Student: The target is a KOW domain-containing protein from Oxalobacteraceae: MKKDPIGPGSTVKFDSEDGPQTGTVHEIKTDLTNGAKVALVRVAGTLSGAPWRVPVNDLTHAEAA

The starting binder is an antibody Fv: VH: EVQLVQSGAEVKKPGESLKISCKGSGYNFTDSFIGWVRQMPGKGLEWMGYIYVGTSRTRYSEKFKVQVTISADKSISTAYLQWSSLKASDTAMYYCARSPLGPVPEPFDDVWGQGTLVTVSS VL: DIVMTQTPLSLSVTPGQPASISCRSSQSLVDEYVKRGLHWYLQKPGQSPQLLIYEISNRASGVPDRFSGSGSGTDFTLKISRVEAEDVGVYYCMQTLTNPVTFGQGTKVEIK

The two are predicted to dock like this:
């Protein structure tokens, strides 16, 4: 089965400096200085309230918990 | 504090090679895009291309694709813009810029280097 | 490439008066995910460009509320409600719907 393109509402995983992360895509935007697609990802445990900005090409689908 | 510091002004002759630098500090350089923008004397801004430092993936405006090479050295937090053979028409100010990746508090802002003036004249 | 056209190219303003800059794109700046791919930069004399307005109407960090942006589709406007001496410089609109990222020609704002 072909998976849907990653977009708002997708559950995704990605690598970070702090290890693997999982979250939900809130929004997709374009990087202001270069035009690359960037997702705003909500990651549990980020209590600052800040979404993670992650290049869409670094995301893969993950299963919802 | 997040900063991008560019190498100093250059005076070159047509046909010479040149590599200018953009050094980042105050953030995780590997998890960033570095974009390059040209401004010819008295003219507007032109996007040239970018590098995603973590993967070394580059993308160029078609206008600049064969004119320049964009690269980075993660070990010293530095991106580069490079010509193998300069032309007088390459005389311009060159800026590097980045916007944040990872968890970013609002309000959003980007960061630009101070610019590198390149003068190419015979 | 998407062409961005600014009017006027030059503007001389008495301090305290309003100013308005128009930006028109050669095609609509909307697709499935990117709805607000129009931004404004200011380049003050001798300085690097700085982000002023992102995504049509959002002010960047530290930008005074006398700056506002509006528009949709192909027609966009930057307004300065009361121009101050520190507002001089060249204003650029920029689109990020498609690569390459493209800028308008710039609008030079001066105080007279």
């Amino acid at each position: 089965m072909k998976k849907d393109p990653i977009g708002p509402g997708s559950t995704v995983k990605f690598d970070s400096e702090d290890g693997p992360q999982t979250g939900t895509v809130h929004e997709i935007k374009t990087d202001l200085t270069n035009g690359a697609k960037v997702a705003l990802v909500r990651v549990a445990g980020t209590l600052s309230g800040a979404p993670w900005r992650v290049p869409v090409n670094d995301l893969t689908h993950a299963e919802a918990a | 504090e997040v900063q991008l510091v560019q190498s100093g002004a250059e005076v070159k002759k047509p046909g010479e090679s040149l590599k200018i630098s953009c050094k980042g500090s105050g953030y995780n350089f590997t998890d960033s895009f570095i974009g390059w923008v040209r401004q010819m004397p008295g003219k507007g801004l032109e996007w040239m291309g970018y590098i995603y430092v973590g993967t070394s993936r580059t993308r160029y405006s078609e206008k600049f694709k064969v004119q320049v090479t964009i690269s980075a050295d993660k070990s010293i937090s530095t991106a580069y813009l490079q010509w193998s053979s300069l032309k007088a028409s390459d005389t311009a100010m060159y800026y590097c810029a980045r916007s944040p990746l990872g968890p970013v508090p609002e309000p959003f802002d980007d960061v630009w280097g101070q610019g590198t003036l390149v003068t190419v004249s015979s | 490439d998407i062409v961005m056209t600014q009017t006027p190219l030059s503007l001389s303003v008495t301090p305290g008066q309003p100013a308005s800059i128009s930006c028109r794109s050669s095609q609509s700046l909307v697709d499935e995910y990117v709805k607000r791919g129009l931004h404004w930069y200011l380049q003050k004399p001798g300085q690097s460009p700085q982000l002023l307005i992102y995504e049509i109407s959002n002010r960047a960090s530290g930008v005074p509320d006398r700056f506002s942006g509006s528009g949709s589709g192909t027609d966009f406007t930057l307004k300065i409600s009361r121009v101050e001496a520190e507002d001089v410089g060249v204003y650029y609109c920029m689109q990020t719907l498609t690569n390459p990222v493209t800028f308008g020609q710039g609008t030079k704002v001066e105080i007279k």

How does it sit on the target?

Tutor: All the structures and binding changes here are computed, with no measurement to confirm them. Numbering runs sequentially along each chain. Both antibody chains gather around the target's L32–N34 loop. CDR-H3 also lies against target W52, R53 and P55, while light-chain E55 forms a salt bridge with target K29.

Student: Should the variant with heavy-chain Y52W and light-chain T96V be considered a downgrade from the start?

Tutor: No, it is predicted to be essentially a lateral move. The tryptophan still rests on target P55 and D58 but lacks tyrosine's hydrogen bond to D58. The valine keeps the backbone hydrogen bond to target T30, which needs no hydroxyl, and trades contact with target L32 for G35. Neither mutation is kept.

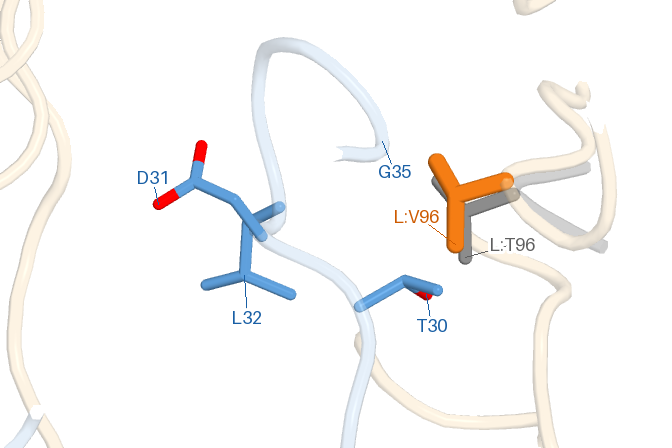
Light-chain T96V is shown near target T30, L32 and G35, with the old side chain gray, the new one orange and target residues blue. Each close-up shows one of several predicted models, with close polar atoms joined by dashes; only those that persist from model to model count as bonds in the text.

Student: True or false: heavy-chain Y50T, P103V and D110H with light-chain V101T would favor binding.

Tutor: False; they are predicted to disfavor it strongly. At the start, heavy-chain Y50 and light-chain V101 both meet target N34, heavy-chain P103 lies against target W52, and heavy-chain D110 grazes target T33. Packing around the loop may suffer, but the variant cannot be placed reliably.

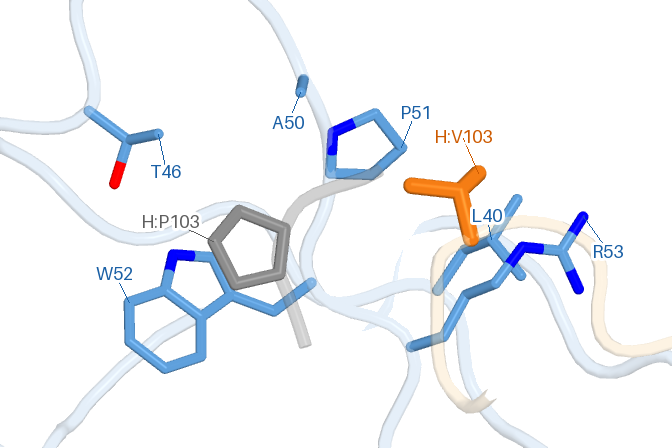
Heavy-chain P103V is overlaid on the earlier pose near target P51, W52 and R53.

Student: Suppose I claim that the variant with heavy-chain Y50N, P100E and P103I plus light-chain N99S binds about as well as the start. True or false?

Tutor: False; it is predicted to bind worse. It gives up the aromatic ring against target N34 and A36, the asparagine against target G35, and two prolines that may stiffen CDR-H3 beside target W52 and R53. Its own contacts are uncertain, and no single mutation can be blamed.

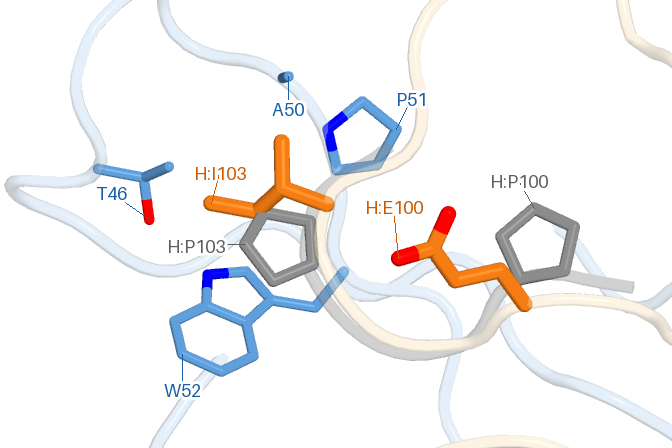
Heavy-chain P103I and P100E are shown with target A50, P51 and W52.

Student: Does heavy-chain F33I compromise recognition of the target?

Tutor: No, predicted recognition is essentially unaffected. The phenylalanine covers target N34, A36 and P55, whereas the smaller isoleucine only skims the surface. A new hydrogen bond from light-chain Y41 to the backbone of target L32 may compensate. The start remains the best design so far.

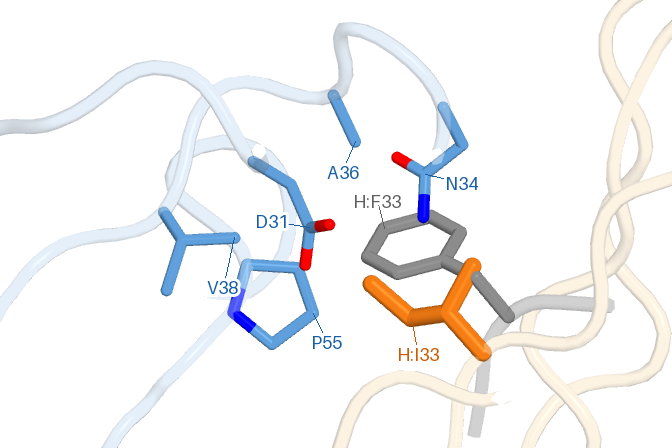
Heavy-chain F33I is shown with target N34, A36 and P55.

Student: What happens to affinity when heavy-chain G102E is introduced?

Tutor: Predicted affinity falls. The glycine's backbone hydrogen-bonds to the backbone of target R53. Glutamate adds bulk and charge and restricts backbone angles, any of which might disturb that close approach, though there is no dependable model of this complex.

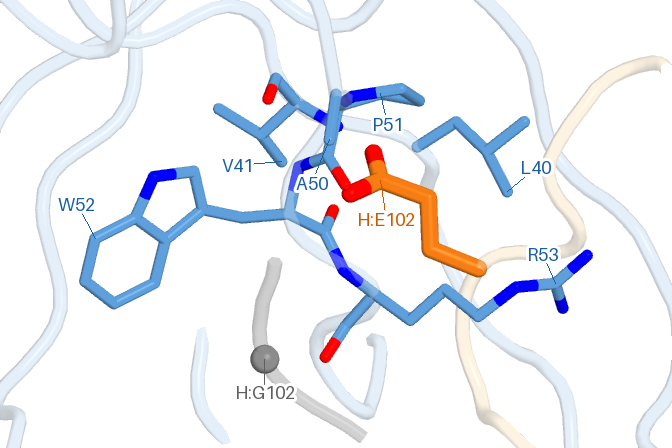
Heavy-chain G102E is overlaid on the earlier pose beside target W52 and R53.

Student: Is complex formation favored or disfavored by heavy-chain G35F with light-chain L97D?

Tutor: Strongly disfavored, by prediction. The original glycine only brushes target T33, and the leucine grazes target K37. A phenyl ring could crowd the target's loop, but the variant's placement is unresolved and the aspartate may also contribute.

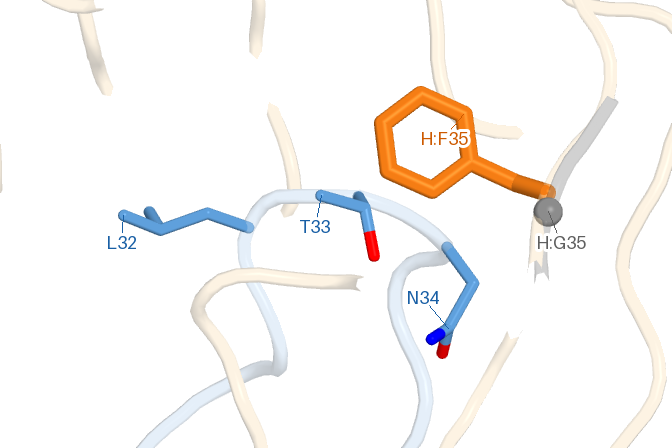
Heavy-chain G35F is overlaid on the earlier pose near target L32, T33 and N34.

Student: Should heavy-chain Y52Q count as a downgrade?

Tutor: No, it is a large predicted upgrade and becomes the best design so far. Glutamine keeps the contact with target P55 and the hydrogen bond to target D58, without pressing a ring against that acid. Heavy-chain F33 also reaches target V38. A slimmer polar side chain seems to fit better, even though heavy-chain D31 now sits near the like-charged target E17.

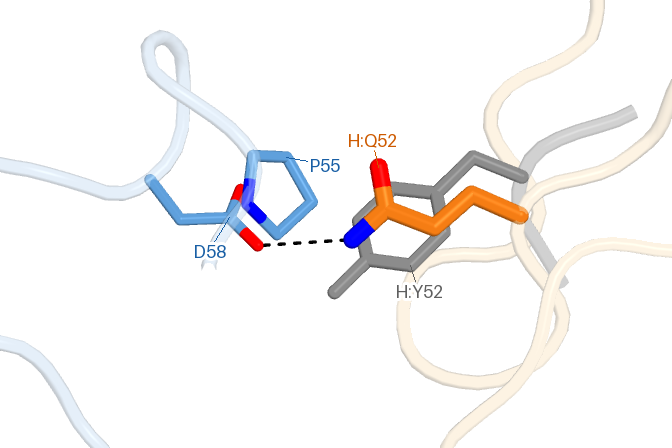
Heavy-chain Y52Q is shown with target P55 and D58.

Student: True or false: adding heavy-chain Q52A, R57K and P103R with light-chain T96S to that design would favor binding.

Tutor: False; binding is expected to be much weaker. Alanine cannot make glutamine's hydrogen bond to target D58, and lysine may not reproduce heavy-chain R57's salt bridge to the same acid. The proline against target W52 and the threonine against target T30 and L32 change too. Without a trustworthy pose, these remain possible causes.

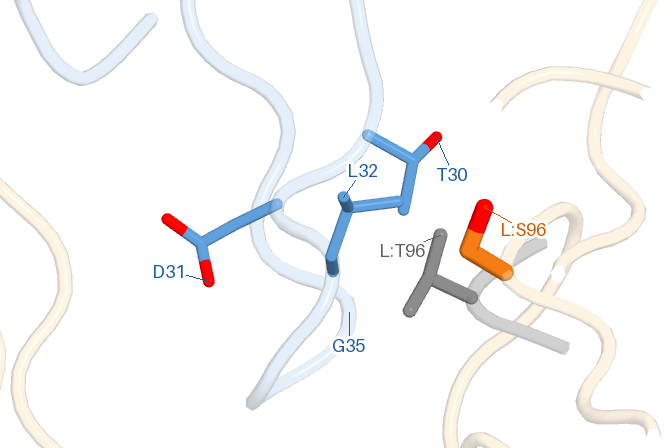
Light-chain T96S is shown with target T30, D31 and L32.

Student: My claim is that heavy-chain D31N with light-chain G37A binds about as well as the best design so far. True or false?

Tutor: False; this variant is predicted to bind better, and both mutations carry forward. Asparagine makes no lasting contact but removes a negative charge near target E17, plausibly easing repulsion. Alanine lightly touches target T30. Elsewhere, light-chain V34 gains contact with target I28, and heavy-chain D110 with target L32 and T33. Either mutation could be responsible.

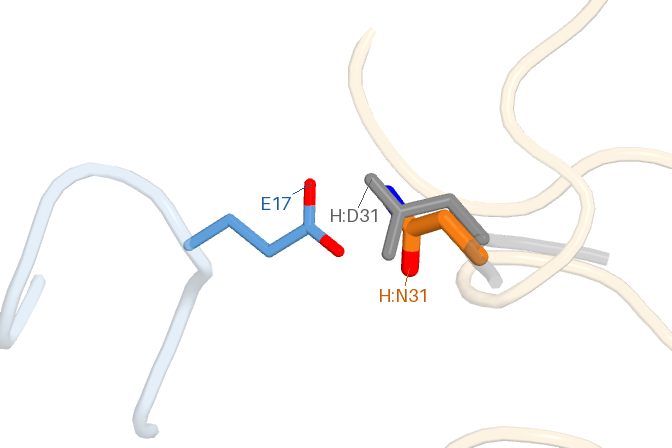
Heavy-chain D31N is shown with target E17.

Student: Do heavy-chain F33N, Y50D and L101N with light-chain E55G compromise recognition?

Tutor: Yes, predicted recognition is severely compromised. The aromatic packing on target N34 and A36 disappears, as do leucine's contacts with target R53 and P55 and the salt bridge to target K29. The antibody is modelled in a different pose, with both new asparagines meeting target D18. Probably too little nonpolar surface remains to hold the original arrangement.

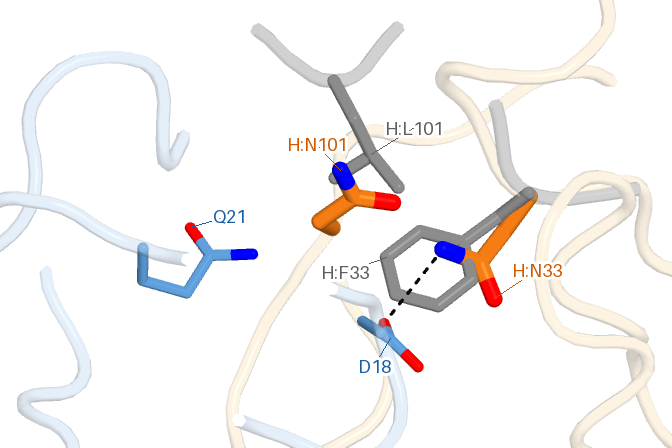
Heavy-chain F33N and L101N are shown near target D18 and Q21, with the old binder overlaid on the new pose.

Student: What happens to affinity with heavy-chain L101E and P103V plus light-chain H39F and T96N?

Tutor: Computed affinity falls sharply. Beforehand, the heavy-chain pair covers target W52, R53 and P55, while both light-chain residues touch target L32. Glutamate might seem a good partner for target R53, but it would replace nonpolar packing with a charge that is costly to bury. The new complex is too uncertain to test that idea.

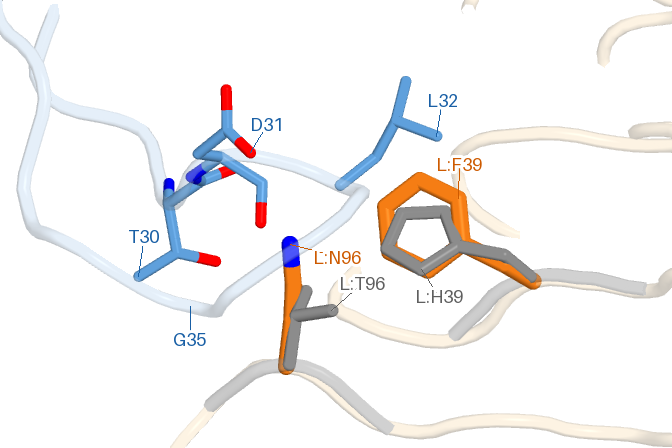
Light-chain T96N and H39F are overlaid on the earlier pose near target T30 and L32.

Student: Is complex formation favored or disfavored by heavy-chain E106D, F108D and D110V with light-chain N99T?

Tutor: Favored, the predictions say, and all four join the best design so far. Valine keeps aspartate's contacts with target L32 and T33, and its nonpolar surface should suit that leucine better. Threonine hydrogen-bonds to the backbone of target N34, where its predecessor had no stable contact. These changes may outweigh losing phenylalanine's packing on target L32 and R53, though their effects are not separated. The new aspartates make little or no contact.

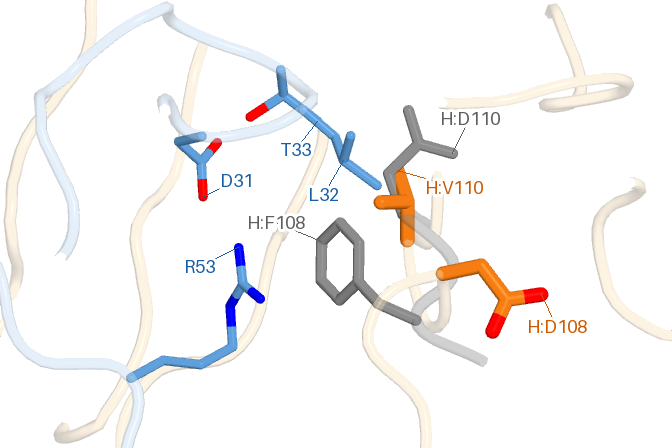
Heavy-chain D110V and F108D are shown with target L32, T33 and R53.

Student: Is heavy-chain L101F with G102Y a downgrade from that design?

Tutor: Yes, a predicted downgrade. Phenylalanine retains leucine's contact with target P55 but loses R53. Tyrosine preserves the backbone hydrogen bond to target R53 and adds packing on W52, V54 and P55. The contacts alone do not explain the decline; lost leucine packing or lost glycine flexibility might.

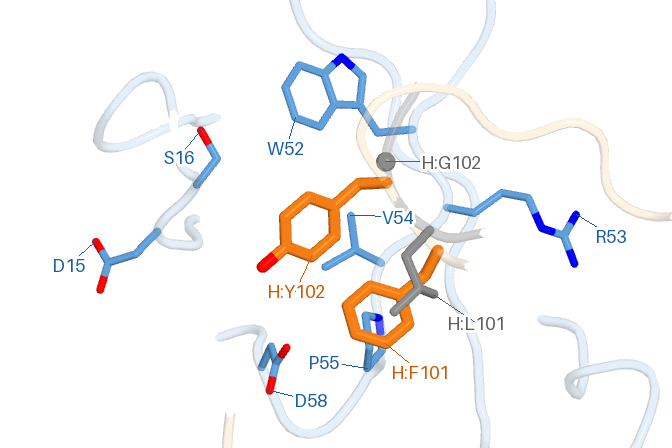
Heavy-chain G102Y and L101F are shown with target W52, R53, V54 and P55.

Student: True or false: heavy-chain N31R, Q52H, G102L and P107A would favor binding.

Tutor: False; modelled binding is far worse. Arginine gains a salt bridge to target E17, but histidine loses the hydrogen bond to target D58. Leucine lies against target W52 and R53 without glycine's backbone bond, while alanine, like the proline before it, is only marginally in contact. The missing hydrogen bonds may cost more than the salt bridge returns.

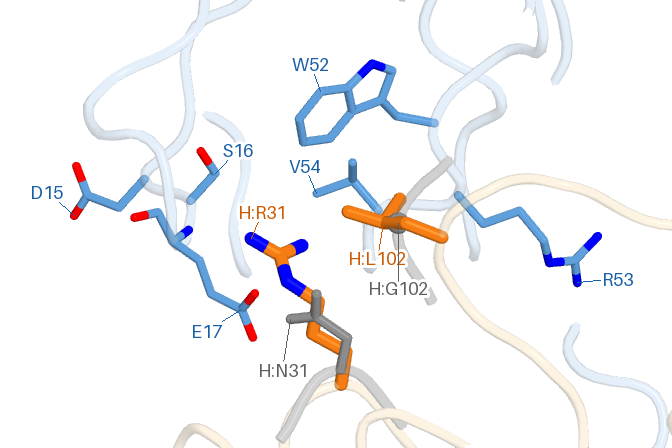
Heavy-chain G102L and N31R are shown with target S16, E17, W52 and R53.

Student: Say I claim that heavy-chain R57N, S99N and G102W with light-chain E55Q leave binding about equal. True or false?

Tutor: False; the variant is predicted to bind far worse. The salt bridges to target D58 and K29 vanish, along with serine's hydrogen bonds to target D31 and T33. Tryptophan keeps the backbone bond to target R53 and reaches S16 and W52, but that added packing apparently cannot make up for the losses.

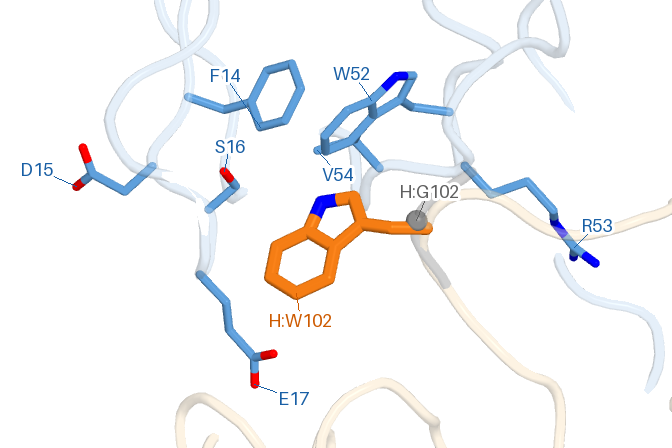
Heavy-chain G102W is shown with target S16, W52 and R53.

Student: Which design is best overall?

Tutor: The one carrying heavy-chain D31N, Y52Q, E106D, F108D and D110V with light-chain G37A and N99T, predicted to bind far better than the start: VH: EVQLVQSGAEVKKPGESLKISCKGSGYNFTNSFIGWVRQMPGKGLEWMGYIQVGTSRTRYSEKFKVQVTISADKSISTAYLQWSSLKASDTAMYYCARSPLGPVPDPDDVVWGQGTLVTVSS VL: DIVMTQTPLSLSVTPGQPASISCRSSQSLVDEYVKRALHWYLQKPGQSPQLLIYEISNRASGVPDRFSGSGSGTDFTLKISRVEAEDVGVYYCMQTLTTPVTFGQGTKVEIK

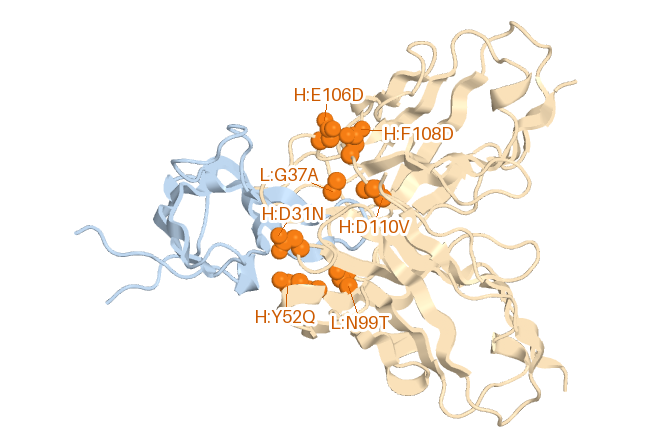
The final complex shows the target in pale blue, the binder in pale orange and side chains that differ from the start as orange spheres.

Student: What does this target want from a binder?

Tutor: The predictions favor a close fit around the target's L32–N34 loop. That means aromatic packing from heavy-chain W47 and Y50, nonpolar side chains at heavy-chain 33 and 110, and small hydrogen-bonding residues such as heavy-chain S99 and light-chain T99. Most of these preferences are inferred from contacts and combined mutations.

The clearest single gain is glutamine at heavy-chain 52, which joins heavy-chain R57 in engaging target D58. The favored designs also keep light-chain E55 opposite target K29, and heavy-chain L101, G102 and P103 along target W52, R53 and P55.

The predictions argue against stripping those polar partners and, more tentatively, against an acid near target E17 or bulk at heavy-chain 35. They also favor leaving heavy-chain G102 alone: every variant that replaces it fares worse, even when the larger side chain touches more of the target.